Student: The target is the DUF6265 family protein from Flavobacteriaceae. Its sequence, which may be one domain of the protein, is: MRLLIPLLLLNWGLTHAQNTLQLEEGESSPNATLDGVAWIEGSWQGEALGGKVEEIWSPALGGSMMFSFKLVHDGKISFYEFGHIQEKDNTLVLQLKHFNGNLTGWETQKETVDFKLVKLEKDKVYFEGLTMEKLDGDEMQVSVVVGQEGKTKELVFNYRKYY
The 84-residue minibinder we start from is: SARKERLFAEIEELYERAHDTFYGSDDAEDDAEAYSLLLQVRDKAKELVALAEADGDDETLEEYYSYLRERSSGHVGGIALNAV

Backbone model:
């Protein structure tokens, strides 16, 4: 009987690689401008979570690129997200809020969900727990960490540009 | 009423199944199933709240909103329980 347990543990660890990053304690967001994420502009669609997803990004104006997200099941809105990537303090932050299909919000008036910039590459931006990557063929992959009560999970959204 | 109690129990069962299915797997088909369960929770929650409001049943509303407060800040809870 061959003992493969150590090799399986190595393979198991490698197959669980994350697409997302976090800032380390004391680490600051790198300098960046919206020029580094301009490729995100456009209308994107895909399938995820048993439904249809759509994500629409505006061009930069006023130091901001706005977006909307919708998830649709059986012809009905499951929820929206609205937010932006904003230039602030010589770096970028992604901020959003969640809404029901009747546009009632989940977050309070002043509360946002914020993702600080961790790393910017030519075709890939890492915010804390949220990564957007440009792929070949007008495709984009968005990876986001979600969590509740000490459990976390990384979701992956595969988009293609919809025009 | 028995109907409101049944709806609440069904909500609790479906939510726990959705939560366990979602966080217990990385499989896209399990994610889709979890969200299908969450949509059922959302529909039942709307019915429960509508019934309790129509009956002036403040006790049921307080119990449900207490249940909701413990769970609504998470991703799974946000989908299912913030619809009301």
């Amino acid at each position: 009987m061959r003992l493969l347990i150590p090799l399986l543990l190595l393979n198991w660890g490698l197959t669980h690689a994350q697409n997302t990053l976090q800032l380390e304690e004391g680490e600051s967001s790198p300098n960046a401008t919206l020029d580094g994420v301009a490729w995100i502009e456009g209308s994107w669609q895909g399938e995820a979570l048993g439904g249809k997803v759509e994500e629409i990004w505006s061009p930069a104006l006023g130091g901001s690129m706005m977006f909307s997200f919708k998830l649709v099941h059986d012809g009905k809105i499951s929820f929206y997200e609205f937010g932006h990537i904003q230039e602030k303090d010589n770096t970028l932050v992604l901020q959003l809020k969640h809404f029901n299909g009747n546009l009632t919000g989940w977050e309070t008036q002043k509360e946002t969900v914020d993702f600080k910039l961790v790393k910017l590459e030519k075709d890939k931006v890492y915010f804390e727990g949220l990564t957007m990557e440009k792929l070949d063929g007008d495709e984009m992959q968005v990876s986001v960490v979600v969590g509740q009560e000490g459990k976390t999970k990384e979701l992956v959204f595969n988009y293609r540009k919809y025009y | 009423s028995a109907r409101k109690e049944r709806l609440f129990a069904e909500i609790e069962e479906l939510y726990e199944r959705a939560h366990d299915t979602f966080y217990g797997s990385d499989d896209a088909e399990d994610d889709a199933e979890a969200y299908s369960l969450l949509l059922q929770v959302r529909d039942k929650a709307k019915e429960l709240v509508a019934l309790a409001e129509a009956d002036g049943d403040d006790e049921t509303l307080e119990e449900y909103y207490s249940y909701l407060r413990e769970r609504s800040s998470g991703h799974v809870g946000g989908i299912a329980l913030n619809a009301v």
Structures and binding effects alike are computed here; none of them has been measured. Trial 1 puts R42F on helix 2 of the starting binder. Is it predicted to improve binding to the target?

Tutor: No, predicted binding gets far worse, so the starting design stays the best design so far. In that design, the side chain of the binder's R42 hydrogen-bonds to the backbone of the target's S78. With F42, the model gives no reliable placement for the new ring, so its contacts can't be read. A likely reason is that a long, charged, polar side chain has been replaced by a greasy one that cannot form such a bond.

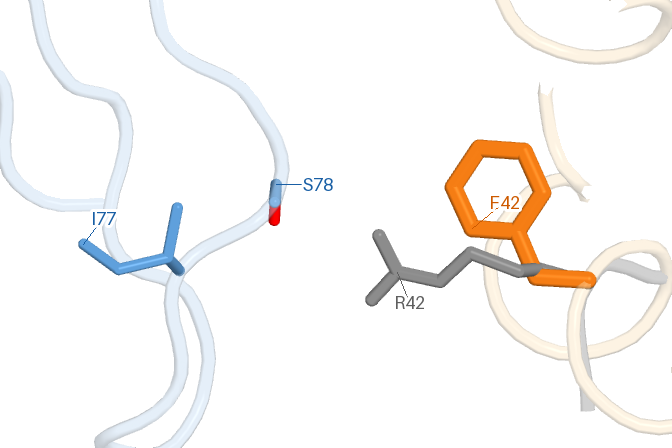
R42F on the binder, with the old side chain in gray, the new one in orange, and the target's I77 and S78 in blue. Throughout, dashed lines are the polar contacts of just the one model drawn; the text follows the consensus of the predictions, so the two can differ.

Student: Trial 2 joins Y23T on helix 1 to H75F on helix 4. Say whether Y23T+H75F raises predicted binding.

Tutor: It doesn't; the prediction is worse binding, and neither mutation is kept. The binder's Y23 lies across the target's G147, Q148, K151, T152 and K153, whereas T23 reaches only K151. F75 keeps H75's contact with the target's V146 and adds L49 and F79. The binder also shifts, and F22 loses the target's K153 and L155. The shrunken contact at 23 probably hurts, since threonine is small and has no ring, but the pair was tried together, so the blame can't be assigned.

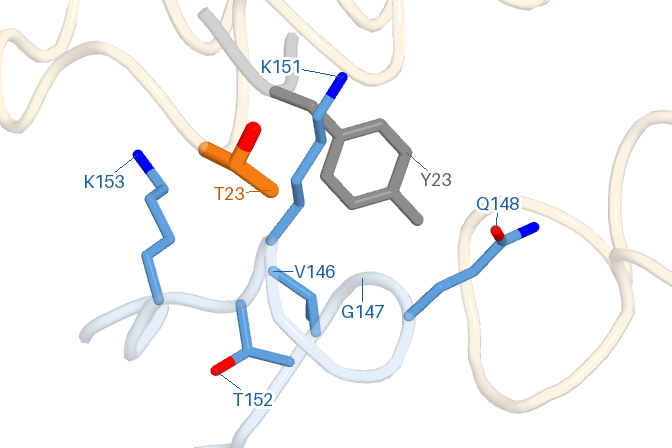
Y23T on the binder, with the target's V146, G147, Q148, K151, T152 and K153.

Student: Trial 3 makes two changes on helix 2, L39Y+R42L. Is the binder likely to become stickier toward the target?

Tutor: No, it is likely far less sticky, and the starting design remains the best so far. Y39 still packs against the target's H73, as L39 does. L42 finds no lasting partner on the target, and R42's hydrogen bond to the backbone of S78 is gone. The pose moves as well. Leucine, like the phenylalanine of trial 1, is greasy and uncharged, which may be the problem at 42, though L39Y could contribute.

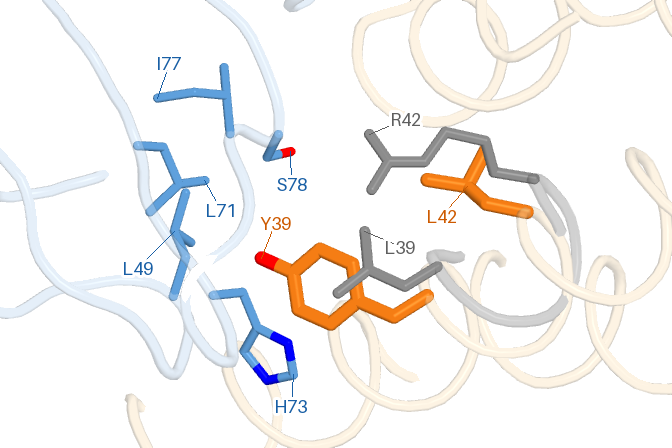
L39Y and R42L on the binder, with the target's L49, L71, H73, I77 and S78.

Student: Trial 4 is H19Y, on helix 1. Does it improve predicted binding?

Tutor: Yes, the prediction is better binding, and Y19 is carried forward. The binder's H19 packs only on the target's K151. Y19 covers Q148, E149 and K151, and hydrogen-bonds to E149. On helix 4, the backbones of H75 and V76 also pick up hydrogen bonds, to the target's G147 and Q148. The simplest inference is size: tyrosine's larger aromatic side chain can cover more of the target than histidine's.

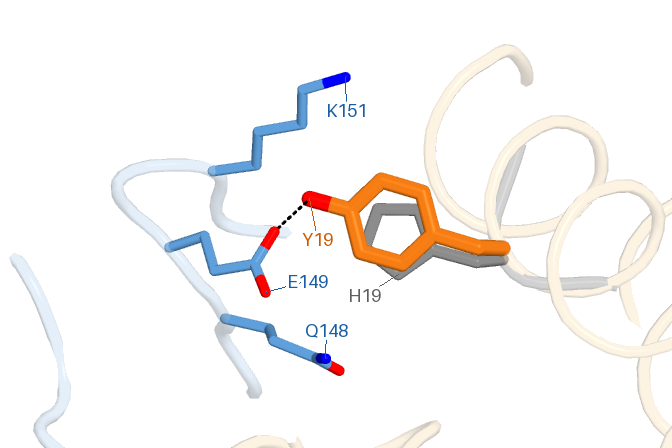
H19Y on the binder, with the target's Q148, E149 and K151.

Student: Trial 5 adds S25D, in the loop after helix 1, to the design carrying Y19. Say whether it raises predicted binding.

Tutor: It doesn't; it lowers it, so S25 stays. The backbone of the binder's S25 hydrogen-bonds to the target's K153. An acid near a lysine sounds attractive, yet D25 has only a slight contact with K153, and the backbone bond is lost. Perhaps the bulkier, charged side chain disturbs a spot that was working through its backbone.

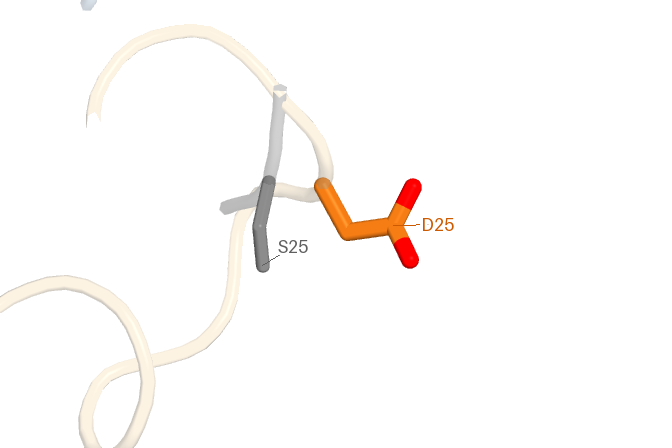
S25D on the binder, with no target residue close enough to be drawn.

Student: Trial 6 changes helix 4 twice, V76N+I79L. Is that likely to make the binder stickier toward the target?

Tutor: No, stickiness is likely unchanged, and the best design so far keeps V76 and I79. The contacts are rearranged as the pose shifts. N76 packs on the target's V113 and F115, and its side chain hydrogen-bonds to the backbone of V145. L79 gives up I79's packing on the target's W106, while its backbone bonds to Q148. Elsewhere, Y19 loses its bond to E149 and N82 its bond to N100. Gains and losses may roughly cancel.

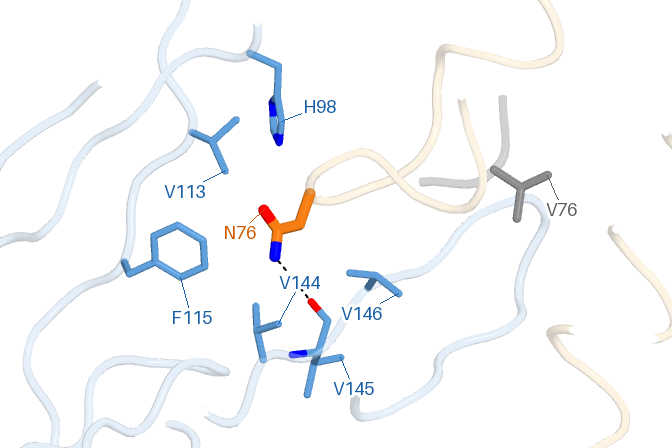
V76N on the binder, the old binder laid onto the new pose, with the target's H98, V113, F115, V144, V145 and V146.

Student: Trial 7 pairs Y23F on helix 1 with G77F on helix 4. Does Y23F+G77F improve predicted binding?

Tutor: Yes, binding is predicted to be better, and both mutations join Y19 in the best design so far. F23 drops Y23's hydrogen bond to the backbone of the target's Q148 but still packs on Q148, K151, T152 and K153. G77 offers only a backbone bond to Q148; F77 packs on V146 and Q148. The pose shifts, and R42 loses its bond to the backbone of S78. Glycine has no side chain to pack, so the added ring at 77 plausibly helps, but the trial doesn't separate the two changes.

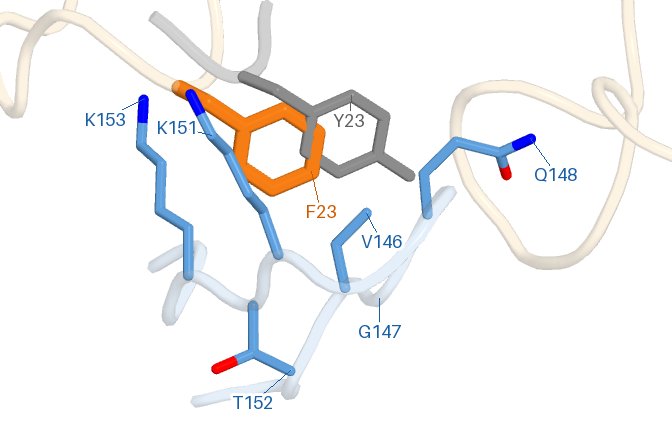
Y23F on the binder, with the target's V146, G147, Q148, K151, T152 and K153.

Student: Trial 8 takes that design and adds D31E on helix 2 and H75S on helix 4. Say whether D31E+H75S raises predicted binding.

Tutor: It does, and both are carried forward. E31 keeps D31's salt bridge with the target's K153, and the binder's D26 now forms one with K153 too. At 75, contact is actually lost: H75 bonds to the target's E81 and H98 and packs on L96 and V144, while S75 touches its surroundings only lightly. A second acid pairing with K153 is a reasonable explanation, but which mutation deserves the credit stays open.

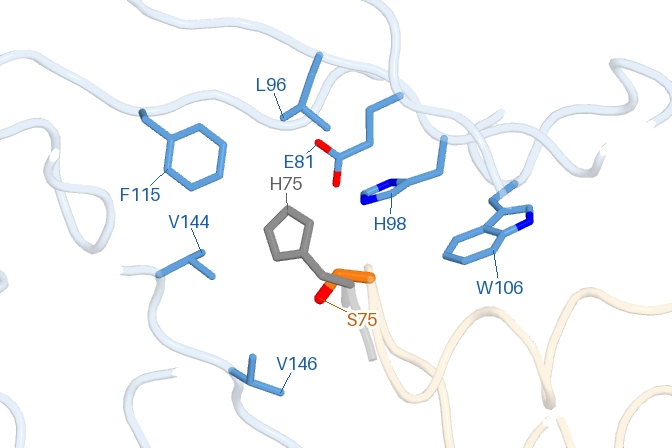
H75S on the binder, with the target's E81, L96, H98, W106, F115, V144 and V146.

Student: Trial 9 tries F23Q on helix 1 with S73T in the loop before helix 4. Is the binder likely to get stickier toward the target?

Tutor: No, likely less sticky, so F23 and S73 remain. F23 packs on the target's Q148, K151, T152 and K153; Q23 has just a side-chain hydrogen bond to the backbone of K151. S73's bond to Q148 also fades to a light touch with T73. Glutamine is polar and lacks the flat ring, which probably costs packing at 23, although S73T may share the blame.

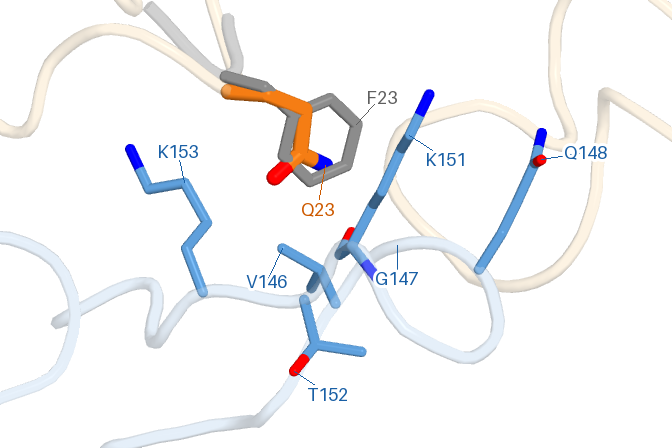
F23Q on the binder, with the target's V146, G147, Q148, K151, T152 and K153.

Student: Trial 10 is Y35M, on helix 2. Does it improve predicted binding?

Tutor: No, the prediction is roughly neutral, and Y35 stays. Y35 packs on the target's L49, L71, H73, S78 and F79 and hydrogen-bonds to S78. M35 holds on to only L49 and H73, and the binder's R71 loses a salt bridge with E149. Methionine is still greasy and sizeable, which may be enough to make up for the missing contacts.

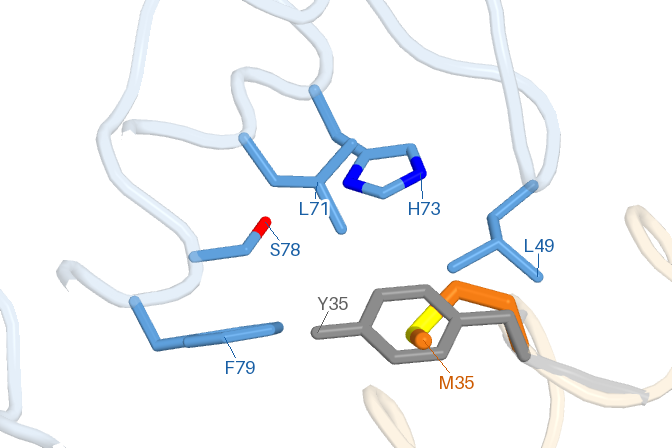
Y35M on the binder, with the target's L49, L71, H73, S78 and F79.

Student: Trial 11 combines D26E in the loop after helix 1 with L39I on helix 2. Say whether D26E+L39I raises predicted binding.

Tutor: It doesn't; predicted binding is flat, and neither is adopted. I39 packs on the target's H73 just as L39 does, as expected of two greasy side chains of equal size. E26 keeps the negative charge, but D26's salt bridge with K153 weakens to a slight contact. Y35 also loses its bond to S78. The contacts alone don't explain why those losses cost so little.

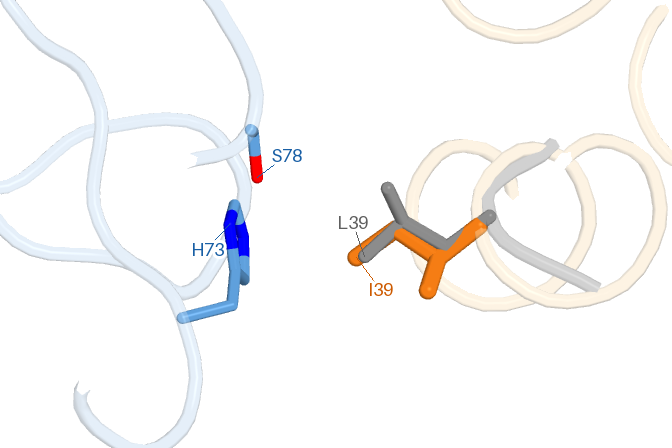
L39I on the binder, with the target's H73 and S78.

Student: Trial 12 is F23R on helix 1 plus S25A in the loop that follows. Is F23R+S25A likely to make the binder stickier toward the target?

Tutor: No, likely far less sticky, and the best design so far is unchanged. F23's packing on the target's Q148, K151, T152 and K153 and the S25 backbone bond to K153 are both in doubt, because the model can't place either new residue reliably. Arginine is positive, as are K151 and K153, so repulsion is a fair suspicion. S25A may add to the damage.

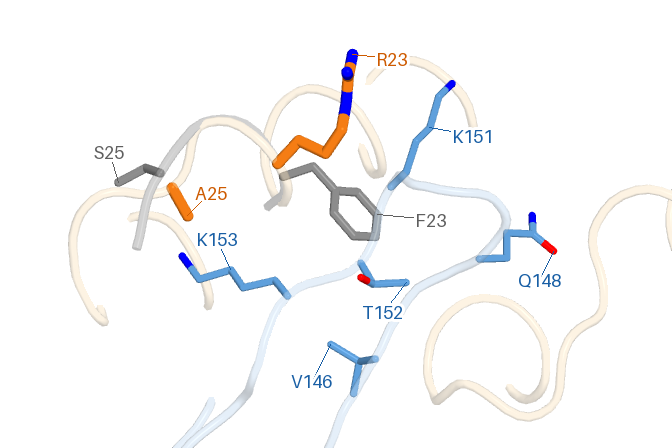
F23R and S25A on the binder, with the target's V146, Q148, K151, T152 and K153.

Student: Trial 13 is I79V, on helix 4. Does it improve predicted binding?

Tutor: No, it comes out about the same, and I79 is retained. Both side chains pack on the target's S78 and W106. The binder's F77 loses its contact with V146, with no clear cost. Valine is only slightly smaller than isoleucine and equally greasy, which fits the small effect.

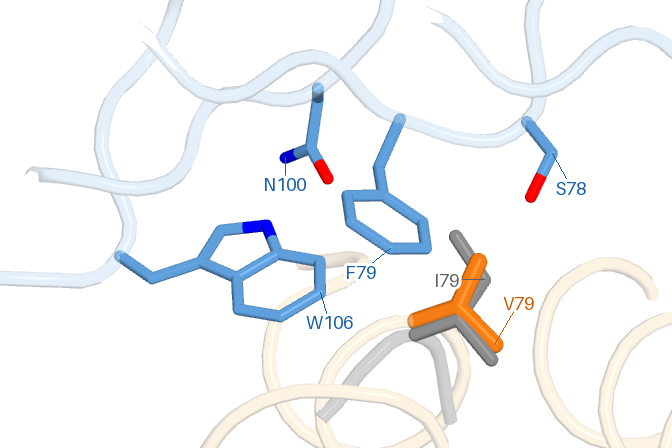
I79V on the binder, with the target's S78, F79, N100 and W106.

Student: Trial 14 is Y19F, back on helix 1. Say whether it raises predicted binding.

Tutor: It doesn't; predicted binding is flat, so Y19 stays. Y19's side chain hydrogen-bonds to the backbone of the target's Q148 and E149, and F19 cannot. But F19 still packs on Q148, E149 and K151. That suggests the aromatic ring matters more here than the hydroxyl.

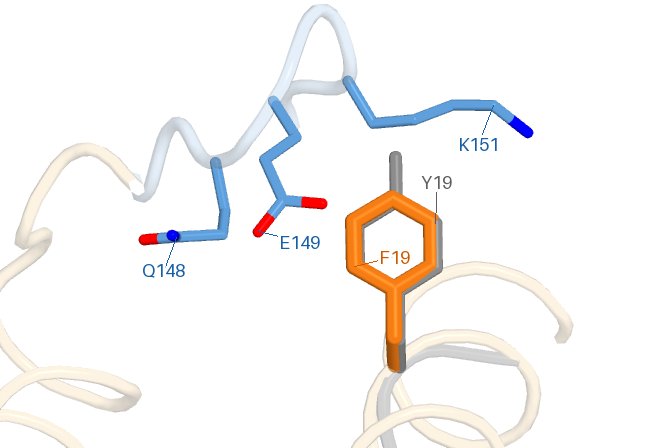
Y19F on the binder, with the target's Q148, E149 and K151.

Student: Trial 15 is V76R, on helix 4. Is it likely to make the binder stickier toward the target?

Tutor: No, likely far less sticky, and V76 is kept. V76 packs on the target's V146. R76 instead packs on F69, F79 and F157 and forms a salt bridge with E81, so it gains contacts and still does badly. Perhaps placing a charge among greasy aromatic residues costs more than the salt bridge returns.

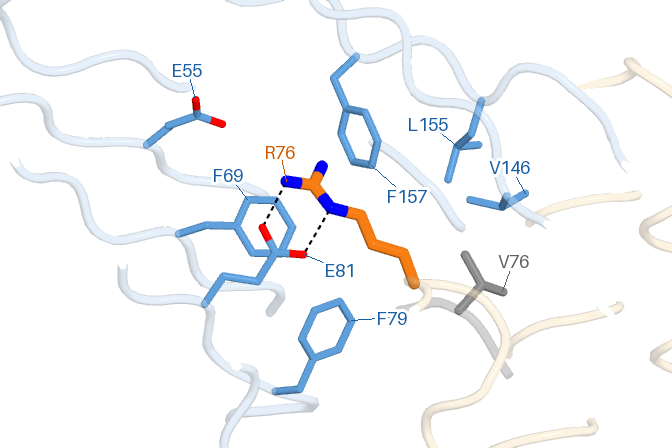
V76R on the binder, with the target's E55, F69, F79, E81, V146, L155 and F157.

Student: Trial 16 joins E31T on helix 2 to S72L in the loop before helix 4. Does E31T+S72L improve predicted binding?

Tutor: No, it makes predicted binding worse, and neither is kept. E31 has a salt bridge with the target's K153; T31 manages only a hydrogen bond. D26's salt bridge with K153 disappears too. Residue 72 grazes Q148 either way. Losing a negative charge opposite a lysine is the likelier cause, though S72L isn't ruled out.

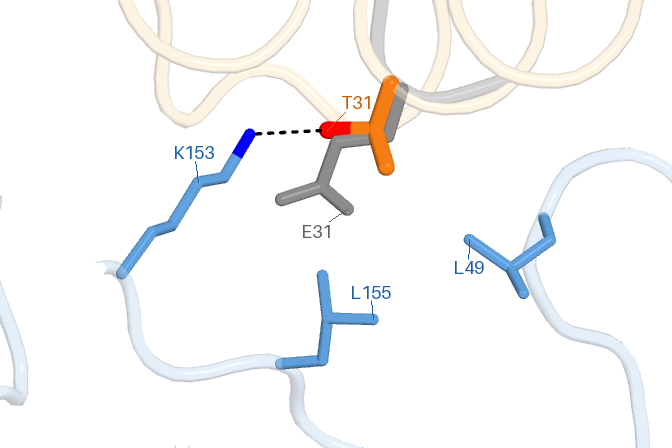
E31T on the binder, with the target's L49, K153 and L155.

Student: Trial 17 changes two neighbors on helix 4, V76S+F77L. Say whether it raises predicted binding.

Tutor: It doesn't; it lowers it by a wide margin, and the best design so far stands. V76 packs on the target's V146, and F77 on V146 and Q148. S76 makes only faint contact with H98 and V146, L77 has no lasting contact, and the pose shifts. Both side chains get smaller, so lost greasy packing is the probable reason, but the two can't be told apart.

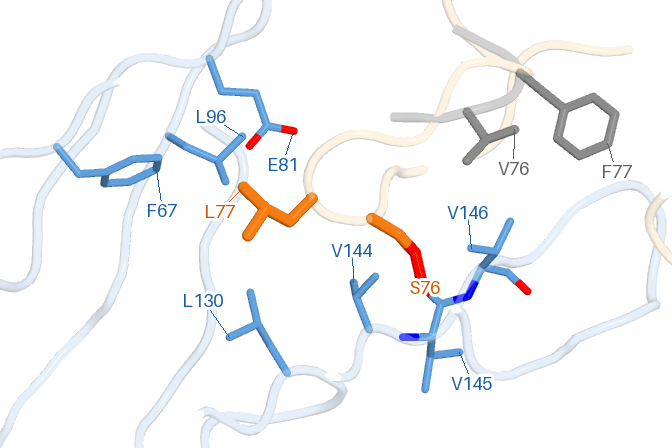
V76S and F77L on the binder, the old binder laid onto the new pose, with the target's F67, E81, L96, L130, V144, V145 and V146.

Student: Which design is the overall best, then?

Tutor: The one from trial 8, carrying H19Y, Y23F, D31E, H75S and G77F. It is predicted to bind far better than the starting design, and its sequence is: SARKERLFAEIEELYERAYDTFFGSDDAEDEAEAYSLLLQVRDKAKELVALAEADGDDETLEEYYSYLRERSSGSVFGIALNAV

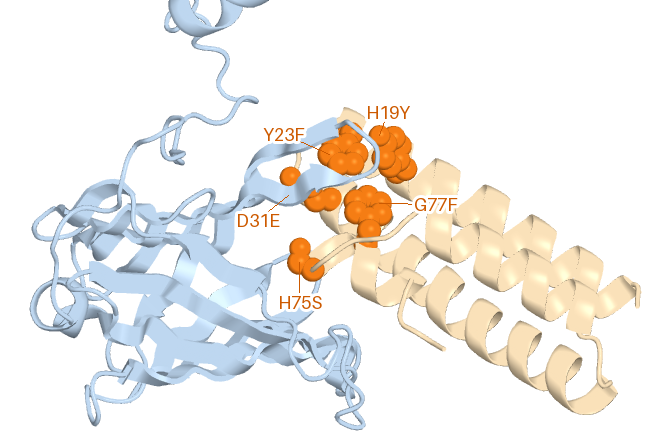
The whole final complex, with the target in pale blue, the binder in pale orange, and the side chains that differ from the start as orange spheres.

Student: So what does this target want from a binder?

Tutor: The predictions favor an aromatic residue at 19 and at 23, lying over the target's stretch from Q148 to K153. At 19, tyrosine and phenylalanine do equally well. At 23, threonine, glutamine and arginine all appear in losing trials, each with a partner mutation, so the case there is strong but not isolated.

Near the target's K153, they favor acids: glutamate at 31, with aspartate or glutamate at 26. S25 is best left alone, since S25D alone does worse.

On helix 4, keep 76 small and greasy, and avoid arginine there. Asparagine passes without harm alongside I79L, so polarity alone isn't fatal. Phenylalanine at 77 looks useful, though it was never tested by itself. Position 79 accepts valine, and probably leucine. At 75, serine sits in the best design, but its own share is unknown.

On helix 2, greasy side chains suit 39, facing the target's H73, and 35 takes tyrosine or methionine. Keep R42: both greasy replacements come with large predicted losses. Its bond to S78 can't be the whole reason, because the best design lacks that bond and the contacts don't say what else R42 does.